# Reshaping a minibinder against a DUF5071 domain-containing protein

The starting design is an 84-residue helical minibinder that meets a DUF5071 domain-containing protein mainly through its first and third helices.

Target sequence: MADAMWMKLRKVPWAKFKMAPASKKQVPRILEALASRKGPRAMKAGHDMWVALCSGQVWPAAEPAFPFLVDILGIAQPEVQGEVLDLFLKFATVPNDETAEDWHKRLRMQLHNEHRFINKLSHSQDAIVADKAERLLEMI

Starting design: MTEEEVEKIINEQVLKRVSEFDDALEKLQKNPKNKDAVERAKELIKEIRNVFKVIAEEHPEFEEEFELYLEDLFAEAAKFEKLQ

Predicted starting complex, target first:
């Protein structure tokens, strides 16, 4: 069951975290749509989230969004799980060398901390989810 | 009304209706001409608006956020309404 994500989203200072200028919606609105976990609204929200967090580069708003995306990944239907895993695959490309900013390092730590969960998804009955999770494991 | 009470109302009255709204959209994705599903989606938006109105009476600071949420739901339903 999805808890009231609404109130948790309001506690995050989203204005402090840049997102892609191309995005027409703020990240918390996209997260709420994605939390519907299936169907056309959630799938559109997956595309909207890619624009907001991954268009041109990975954007700092990915960091505060990540725990919500993990929660959604845990309750979503496979097609939406695939959308979230695509985001994580892109997040895993942020710098990990001397050019890395602090938020890059924190995002990579967030991904690493989910290793057990992603490993479980690599055994999903959905072949697309399993493949994406397996690829993600190689990067985290 | 406290933030905890608002959260409970959203969990108990809004999220279920949003789930039903998304079920209607799935039916429309499979059959875009399904008039009953369009009408159900519109009815659910109206019901969610009524719940939001009750909350906004004591928390007017949520009103803009609620309206943006309703606009998003309406925009999704409208894609199929024009196909009828």
């Amino acid at each position: 069951m999805a808890d009231a994500m609404w109130m948790k989203l309001r506690k995050v200072p989203w204005a402090k975290f840049k997102m892609a200028p191309a995005s027409k919606k703020q990240v918390p609105r996209i997260l709420e749509a994605l939390a519907s976990r299936k169907g056309p609204r959630a799938m559109k929200a997956g595309h909207d989230m890619w624009v907001a967090l991954c268009s041109g580069q990975v954007w700092p708003a990915a960091e505060p969004a990540f725990p919500f995306l993990v929660d959604i990944l845990g309750i979503a239907q496979p097609e939406v799980q695939g959308e979230v895993l695509d985001l994580f695959l892109k997040f895993a490309t942020v710098p990990n060398d001397e050019t890395a900013e602090d938020w890059h390092k924190r995002l990579r730590m967030q991904l690493h901390n989910e290793h057990r969960f992603i490993n479980k998804l690599s055994h999903s009955q959905d072949a697309i989810v399993a493949d994406k999770a397996e690829r993600l494991l190689e990067m985290i | 009304m406290t933030e905890e009470e608002v959260e409970k109302i959203i969990n108990e009255q809004v999220l279920k209706r949003v789930s039903e709204f998304d079920d209607a959209l799935e039916k429309l994705q499979k059959n875009p001409k399904n008039k009953d599903a369009v009408e159900r989606a519109k009815e659910l938006i109206k019901e969610i608006r009524n719940v939001f109105k009750v909350i906004a009476e004591e928390h007017p600071e949520f009103e803009e956020e609620f309206e943006l949420y309703l606009e998003d739901l309406f925009a999704e339903a409208a894609k199929f309404e024009k196909l009828q």

Binder Ile10, Phe52, Phe66 and Tyr69 gather around the target's Trp6, while acidic binder side chains pair with the target's Arg10, Lys25, Arg29, Lys38 and Arg41. All structures and outcomes here are computed, not measured, and real binding may differ.

## 1. F62M

Q: Binder Phe62, in helix 3, rests against target Arg10. What does F62M do?

A: Predicted affinity is essentially unchanged, and the starting design remains the current lead. Methionine also reaches target Arg10, so this contact apparently needs no ring in this pose.

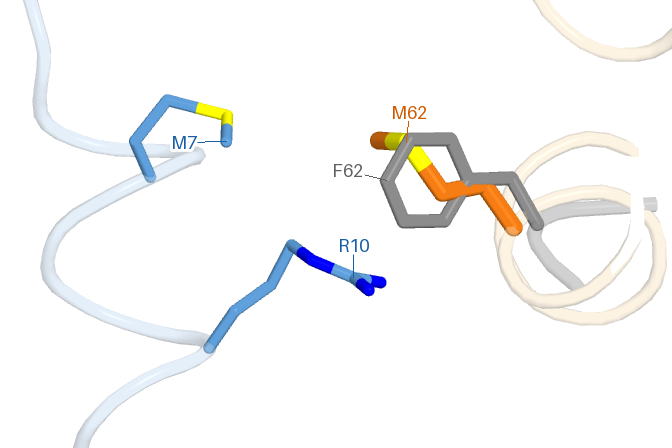
F62M beside target Met7 and Arg10, with the old side chain gray, the new one orange and target residues blue. In every panel, a dashed line is a polar contact in that particular model; a bond that most other predictions lack is treated as absent in the text.

## 2. E26D/L68F

Q: Binder Glu26 forms a salt bridge with target Lys38 and touches Gly39; binder Leu68 lies against target Arg29. How does E26D/L68F fare?

A: Predicted affinity falls sharply, and the variant cannot be placed reliably. The shorter acid may miss the lysine, or the ring may crowd the arginine, but the effects cannot be separated.

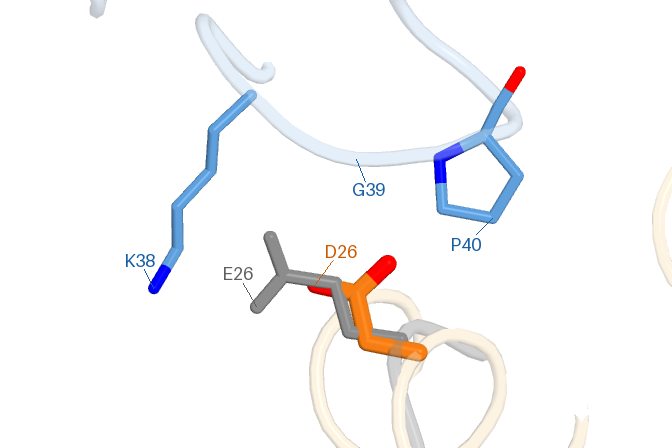
E26D near target Lys38, Gly39 and Pro40, overlaid on the earlier pose.

## 3. E3L/N11L/D23W/E76I

Q: Binder Glu3 grazes target Met7, Asn11 hydrogen-bonds to target Ala4's backbone, Asp23 pairs with target Lys38, and Glu76 touches target Arg41. What follows from E3L/N11L/D23W/E76I?

A: The variant comes out far behind in the prediction, with an uncertain position. Hydrophobic replacements cannot supply the former hydrogen bond or salt bridge, a plausible collective cost.

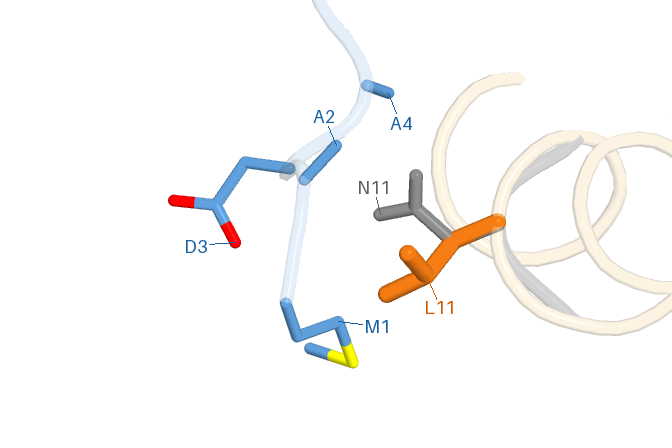
N11L near target Asp3 and Ala4, overlaid on the earlier pose.

## 4. Y69W

Q: Binder Tyr69 contacts target Trp6 and Glu32. What is the effect of Y69W?

A: Predicted affinity rises, making this the current lead. Tryptophan keeps those contacts, reaches target Arg29 and hydrogen-bonds to target Glu32, while binder Val6 and Phe62 now meet target Trp6. The larger ring probably fills this arrangement better.

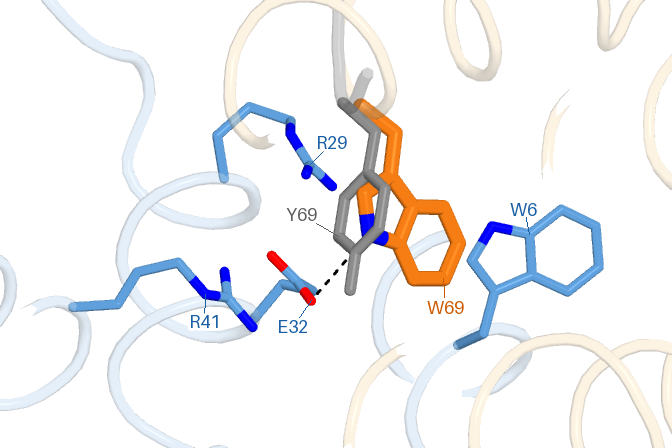
Y69W among target Trp6, Arg29, Glu32 and Arg41.

## 5. E26W/F62W

Q: Binder Glu26 pairs with target Lys38 and touches Gly39; binder Phe62 contacts target Trp6 and Arg10. Where does E26W/F62W land?

A: It comes out behind in the prediction. Binder Trp62 keeps the same neighbours, while Trp26 retains only target Gly39. The missing salt bridge may explain this, though added bulk could contribute.

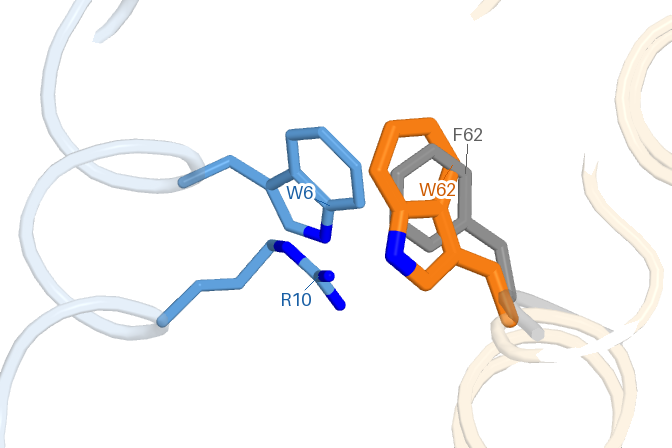
F62W beside target Trp6 and Arg10.

## 6. N11K/F21Y/F62Y/W69Y

Q: Binder Asn11 now touches target Asp3, Phe21 skims target Arg41, and Phe62 meets target Trp6 and Arg10. Binder Trp69 contacts target Trp6 and Arg29 and hydrogen-bonds to Glu32. What does N11K/F21Y/F62Y/W69Y do?

A: Predicted affinity is higher, and this variant becomes the current lead, with a shifted pose. Binder Lys11 forms a salt bridge with target Asp3 and Tyr62 rests on target Arg10, while Tyr21 and the restored Tyr69 make only marginal contact.

Binder Glu7 gains hydrogen bonds to the backbone of target Trp6 and Met7, while binder Glu26 and Gln29 leave the target's Lys38–Pro40 stretch. The new grip near the target's N-terminus may outweigh those losses, but no single change can be credited.

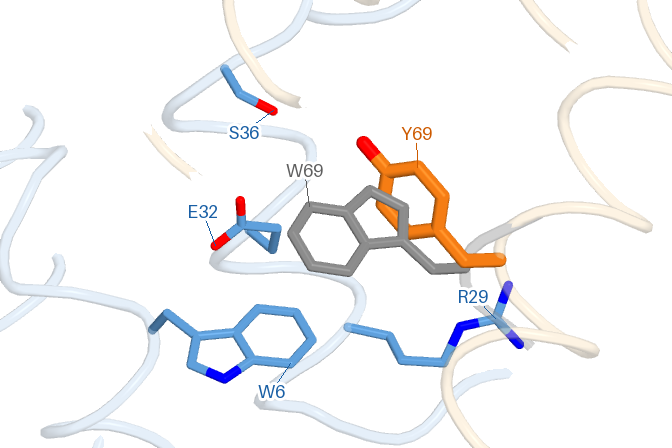
W69Y among target Trp6, Arg29, Glu32 and Ser36.

## 7. Y62L

Q: Binder Tyr62 leans on target Arg10. How does Y62L compare?

A: Predicted affinity is much lower. Leucine still touches the arginine, but the pose moves: binder Glu7 loses its hydrogen bonds to the target backbone, and binder Glu26 rejoins target Lys38. Tyrosine may stabilize the newer pose, although methionine sufficed in the original one.

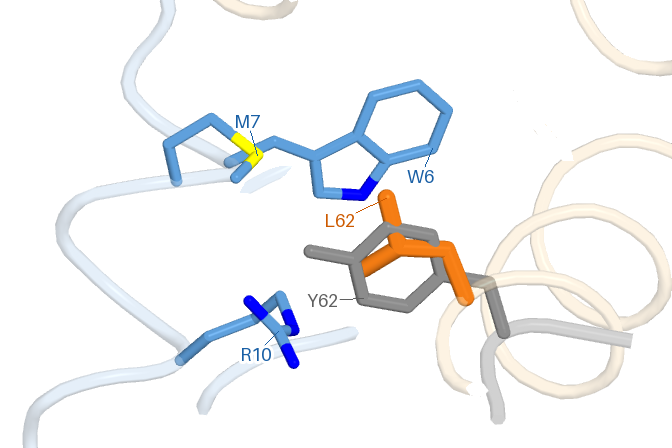
Y62L beside target Trp6, Met7 and Arg10.

## 8. L15Y/L25E

Q: Binder Leu15 brushes target Glu32 and Ser36, and binder Leu25 lies against target Arg41. What happens with L15Y/L25E?

A: Predicted affinity falls steeply. Binder Tyr15 reaches target Met1, Asp3 and Ser36, and Glu25 pairs with target Arg41. However, binder Glu7 loses target Trp6, and binder Glu76 loses its salt bridge with target Arg37. The new contacts seem to displace more useful ones.

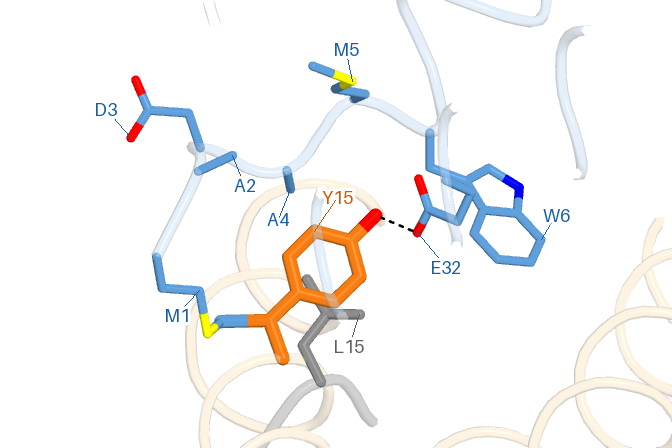
L15Y near target Met1 through Trp6 and Glu32.

## 9. E65K

Q: Binder Glu65 forms a salt bridge with target Arg10. What does the prediction make of E65K?

A: The variant comes out far behind, with no dependable placement. Reversing the charge likely turns attraction to the arginine into repulsion.

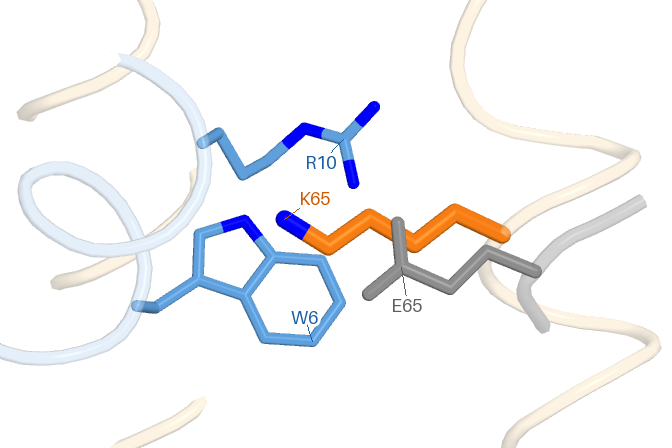
E65K near target Trp6 and Arg10, overlaid on the earlier pose.

## 10. K11Q

Q: Binder Lys11 pairs with target Asp3. What results from K11Q?

A: Predicted affinity drops heavily. Glutamine hydrogen-bonds to target Asp3's backbone, but the salt bridge disappears, the pose shifts, and binder Glu7 loses its hydrogen bonds to the target backbone. Lysine's charge probably helps hold this end in register.

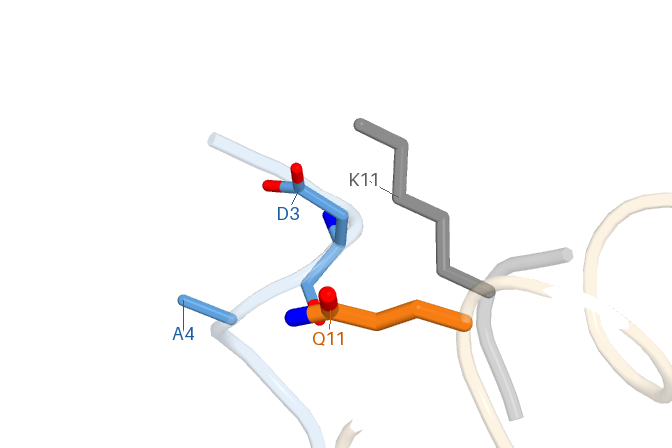
K11Q beside target Asp3 and Ala4.

## 11. E7D/Q29E

Q: Binder Glu7 touches target Asp3 and Ala4 and hydrogen-bonds to the backbone of target Trp6 and Met7. Binder Gln29 only grazes target Arg41. How does E7D/Q29E fare?

A: It comes out ahead in the prediction and becomes the current lead. Binder Asp7 keeps just target Met7, hydrogen bond included, while Glu29 forms a salt bridge with target Arg41. That pairing is a plausible source of the gain, though neither change is tested alone.

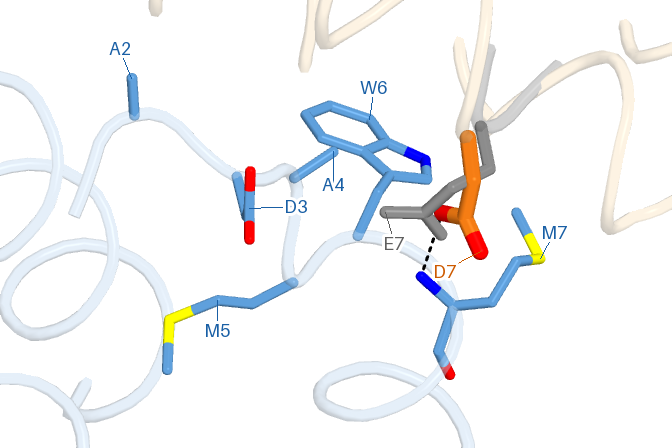
E7D beside target Ala2 through Met7.

## 12. K11R/D22P/E29M/E65Q

Q: Binder Lys11, Asp22, Glu29 and Glu65 pair with target Asp3, Arg37, Arg41 and Arg10, respectively. Binder Asp22 also hydrogen-bonds to target Lys38's backbone. What does K11R/D22P/E29M/E65Q do?

A: Predicted affinity is far lower, and the docking becomes uncertain. The target's arginines lose acidic partners, and proline may distort binder helix 1. Arginine at binder position 11 cannot be judged separately.

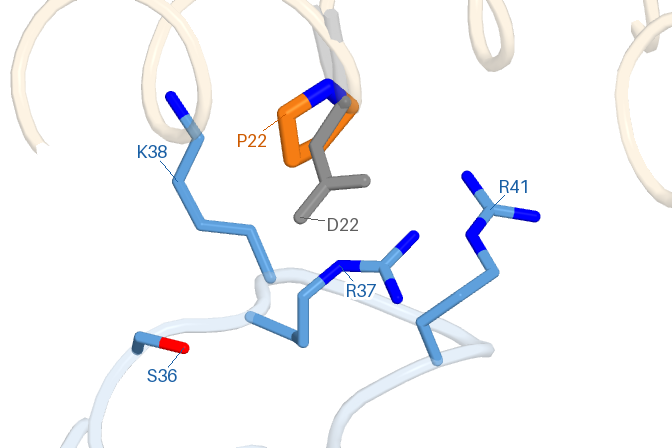
D22P near target Ser36, Arg37, Lys38 and Arg41, overlaid on the earlier pose.

## 13. D7I

Q: Binder Asp7 touches target Met7 and hydrogen-bonds to its backbone. Where does D7I land?

A: It falls well behind in the prediction. Isoleucine still touches the methionine, but its side chain cannot hydrogen-bond, which likely matters here. Binder Val6 and Tyr62 also lose target Met7, and new contacts with target Arg37 and Arg41 evidently do not compensate.

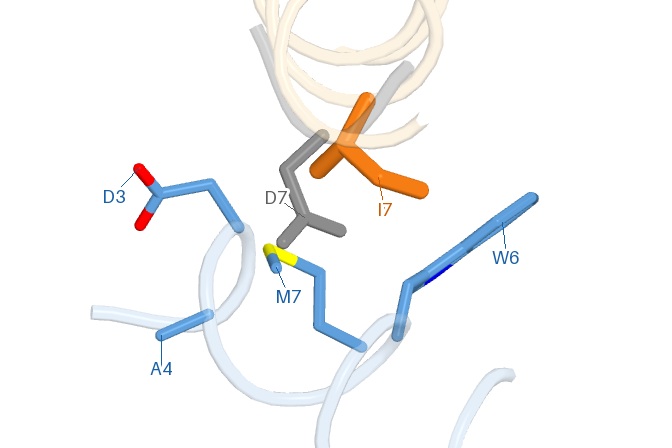
D7I beside target Asp3, Ala4, Trp6 and Met7.

## 14. V6M/E26L

Q: Binder Val6 contacts target Met7, while binder Glu26 now only skims target Arg41. What follows from V6M/E26L?

A: Predicted affinity rises, and this variant takes over as the current lead. Binder Met6 reaches both target Trp6 and Met7, Leu26 stays peripheral, and binder Asp72 gains a salt bridge with target Lys25. Fuller hydrophobic coverage by methionine may be responsible, though it is not isolated.

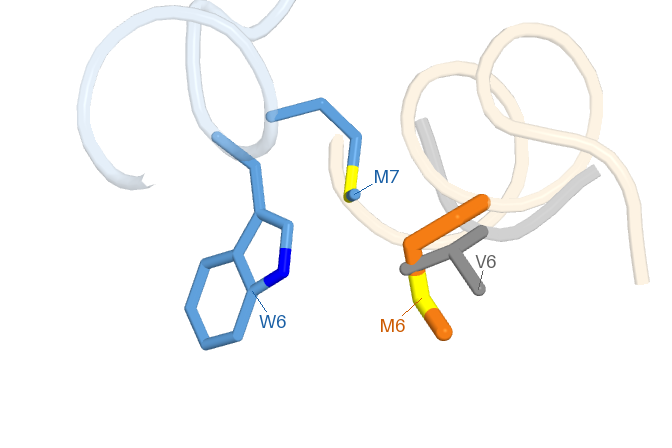
V6M beside target Trp6 and Met7.

## 15. E29K

Q: Binder Glu29 rests against target Pro40 and pairs with target Arg41. What is the effect of E29K?

A: Predicted affinity falls sharply, leaving no trustworthy pose. Lysine removes the salt bridge and probably repels the arginine.

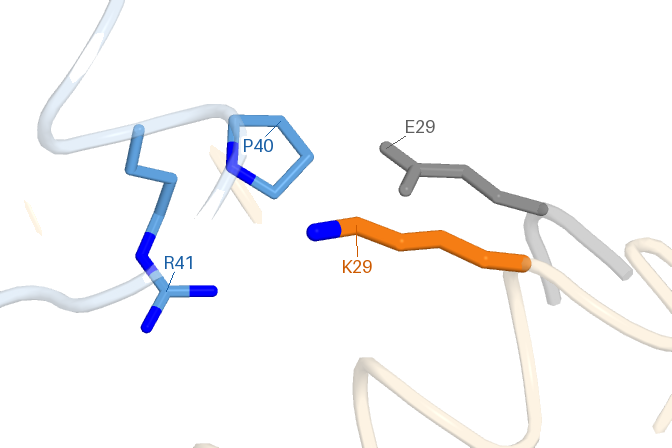
E29K beside target Pro40 and Arg41.

## 16. D7N/E76N

Q: Binder Asp7 hydrogen-bonds to target Met7's backbone; binder Glu76 pairs with target Arg37 and touches Arg41. How does D7N/E76N compare?

A: Predicted affinity is much lower, and the binder's position is unresolved. Neutral amides accept hydrogen bonds less strongly than carboxylates and cannot form salt bridges, so either change could be responsible.

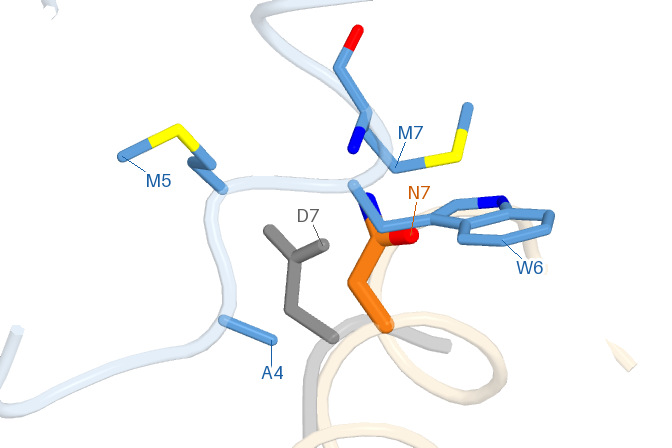
D7N near target Ala4 through Met7, overlaid on the earlier pose.

## The best design

Variant 14 is the overall best, far ahead of the start in the prediction and with a confidently modelled interface. It carries V6M/E7D/N11K/F21Y/E26L/Q29E/F62Y, with position 69 back at tyrosine.

Final design: MTEEEMDKIIKEQVLKRVSEYDDALLKLEKNPKNKDAVERAKELIKEIRNVFKVIAEEHPEYEEEFELYLEDLFAEAAKFEKLQ

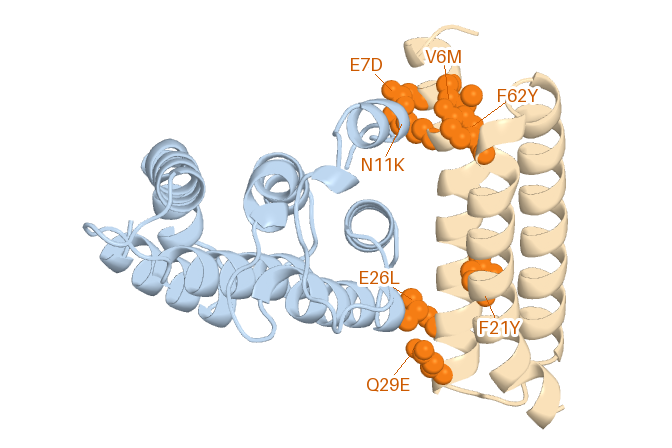
The final complex, with the target pale blue, the binder pale orange and side chains that differ from the start as orange spheres.

## What this target wants

Around the target's Trp6 and Met7, the predictions favor hydrophobic cover from binder Met6, Ile10, Tyr62 and Phe66. Next to that patch, they favor an acid at binder position 7 to hydrogen-bond with the target backbone, and lysine at 11 for target Asp3.

The target's basic residues call for acids: binder Glu65 for Arg10, Glu29 for Arg41, Asp22 and Glu76 for Arg37, Asp23 for Lys38, and Asp72 for Lys25 and Arg29. Single changes support Glu29 and Glu65; the evidence for the others is less direct.

The predictions disfavor lysine at binder positions 29 or 65, isoleucine at 7, glutamine at 11 and, in the final pose, leucine at 62. Removing several acids together also fares badly, and new contacts are a poor trade when they disturb the grip on the target's N-terminal segment.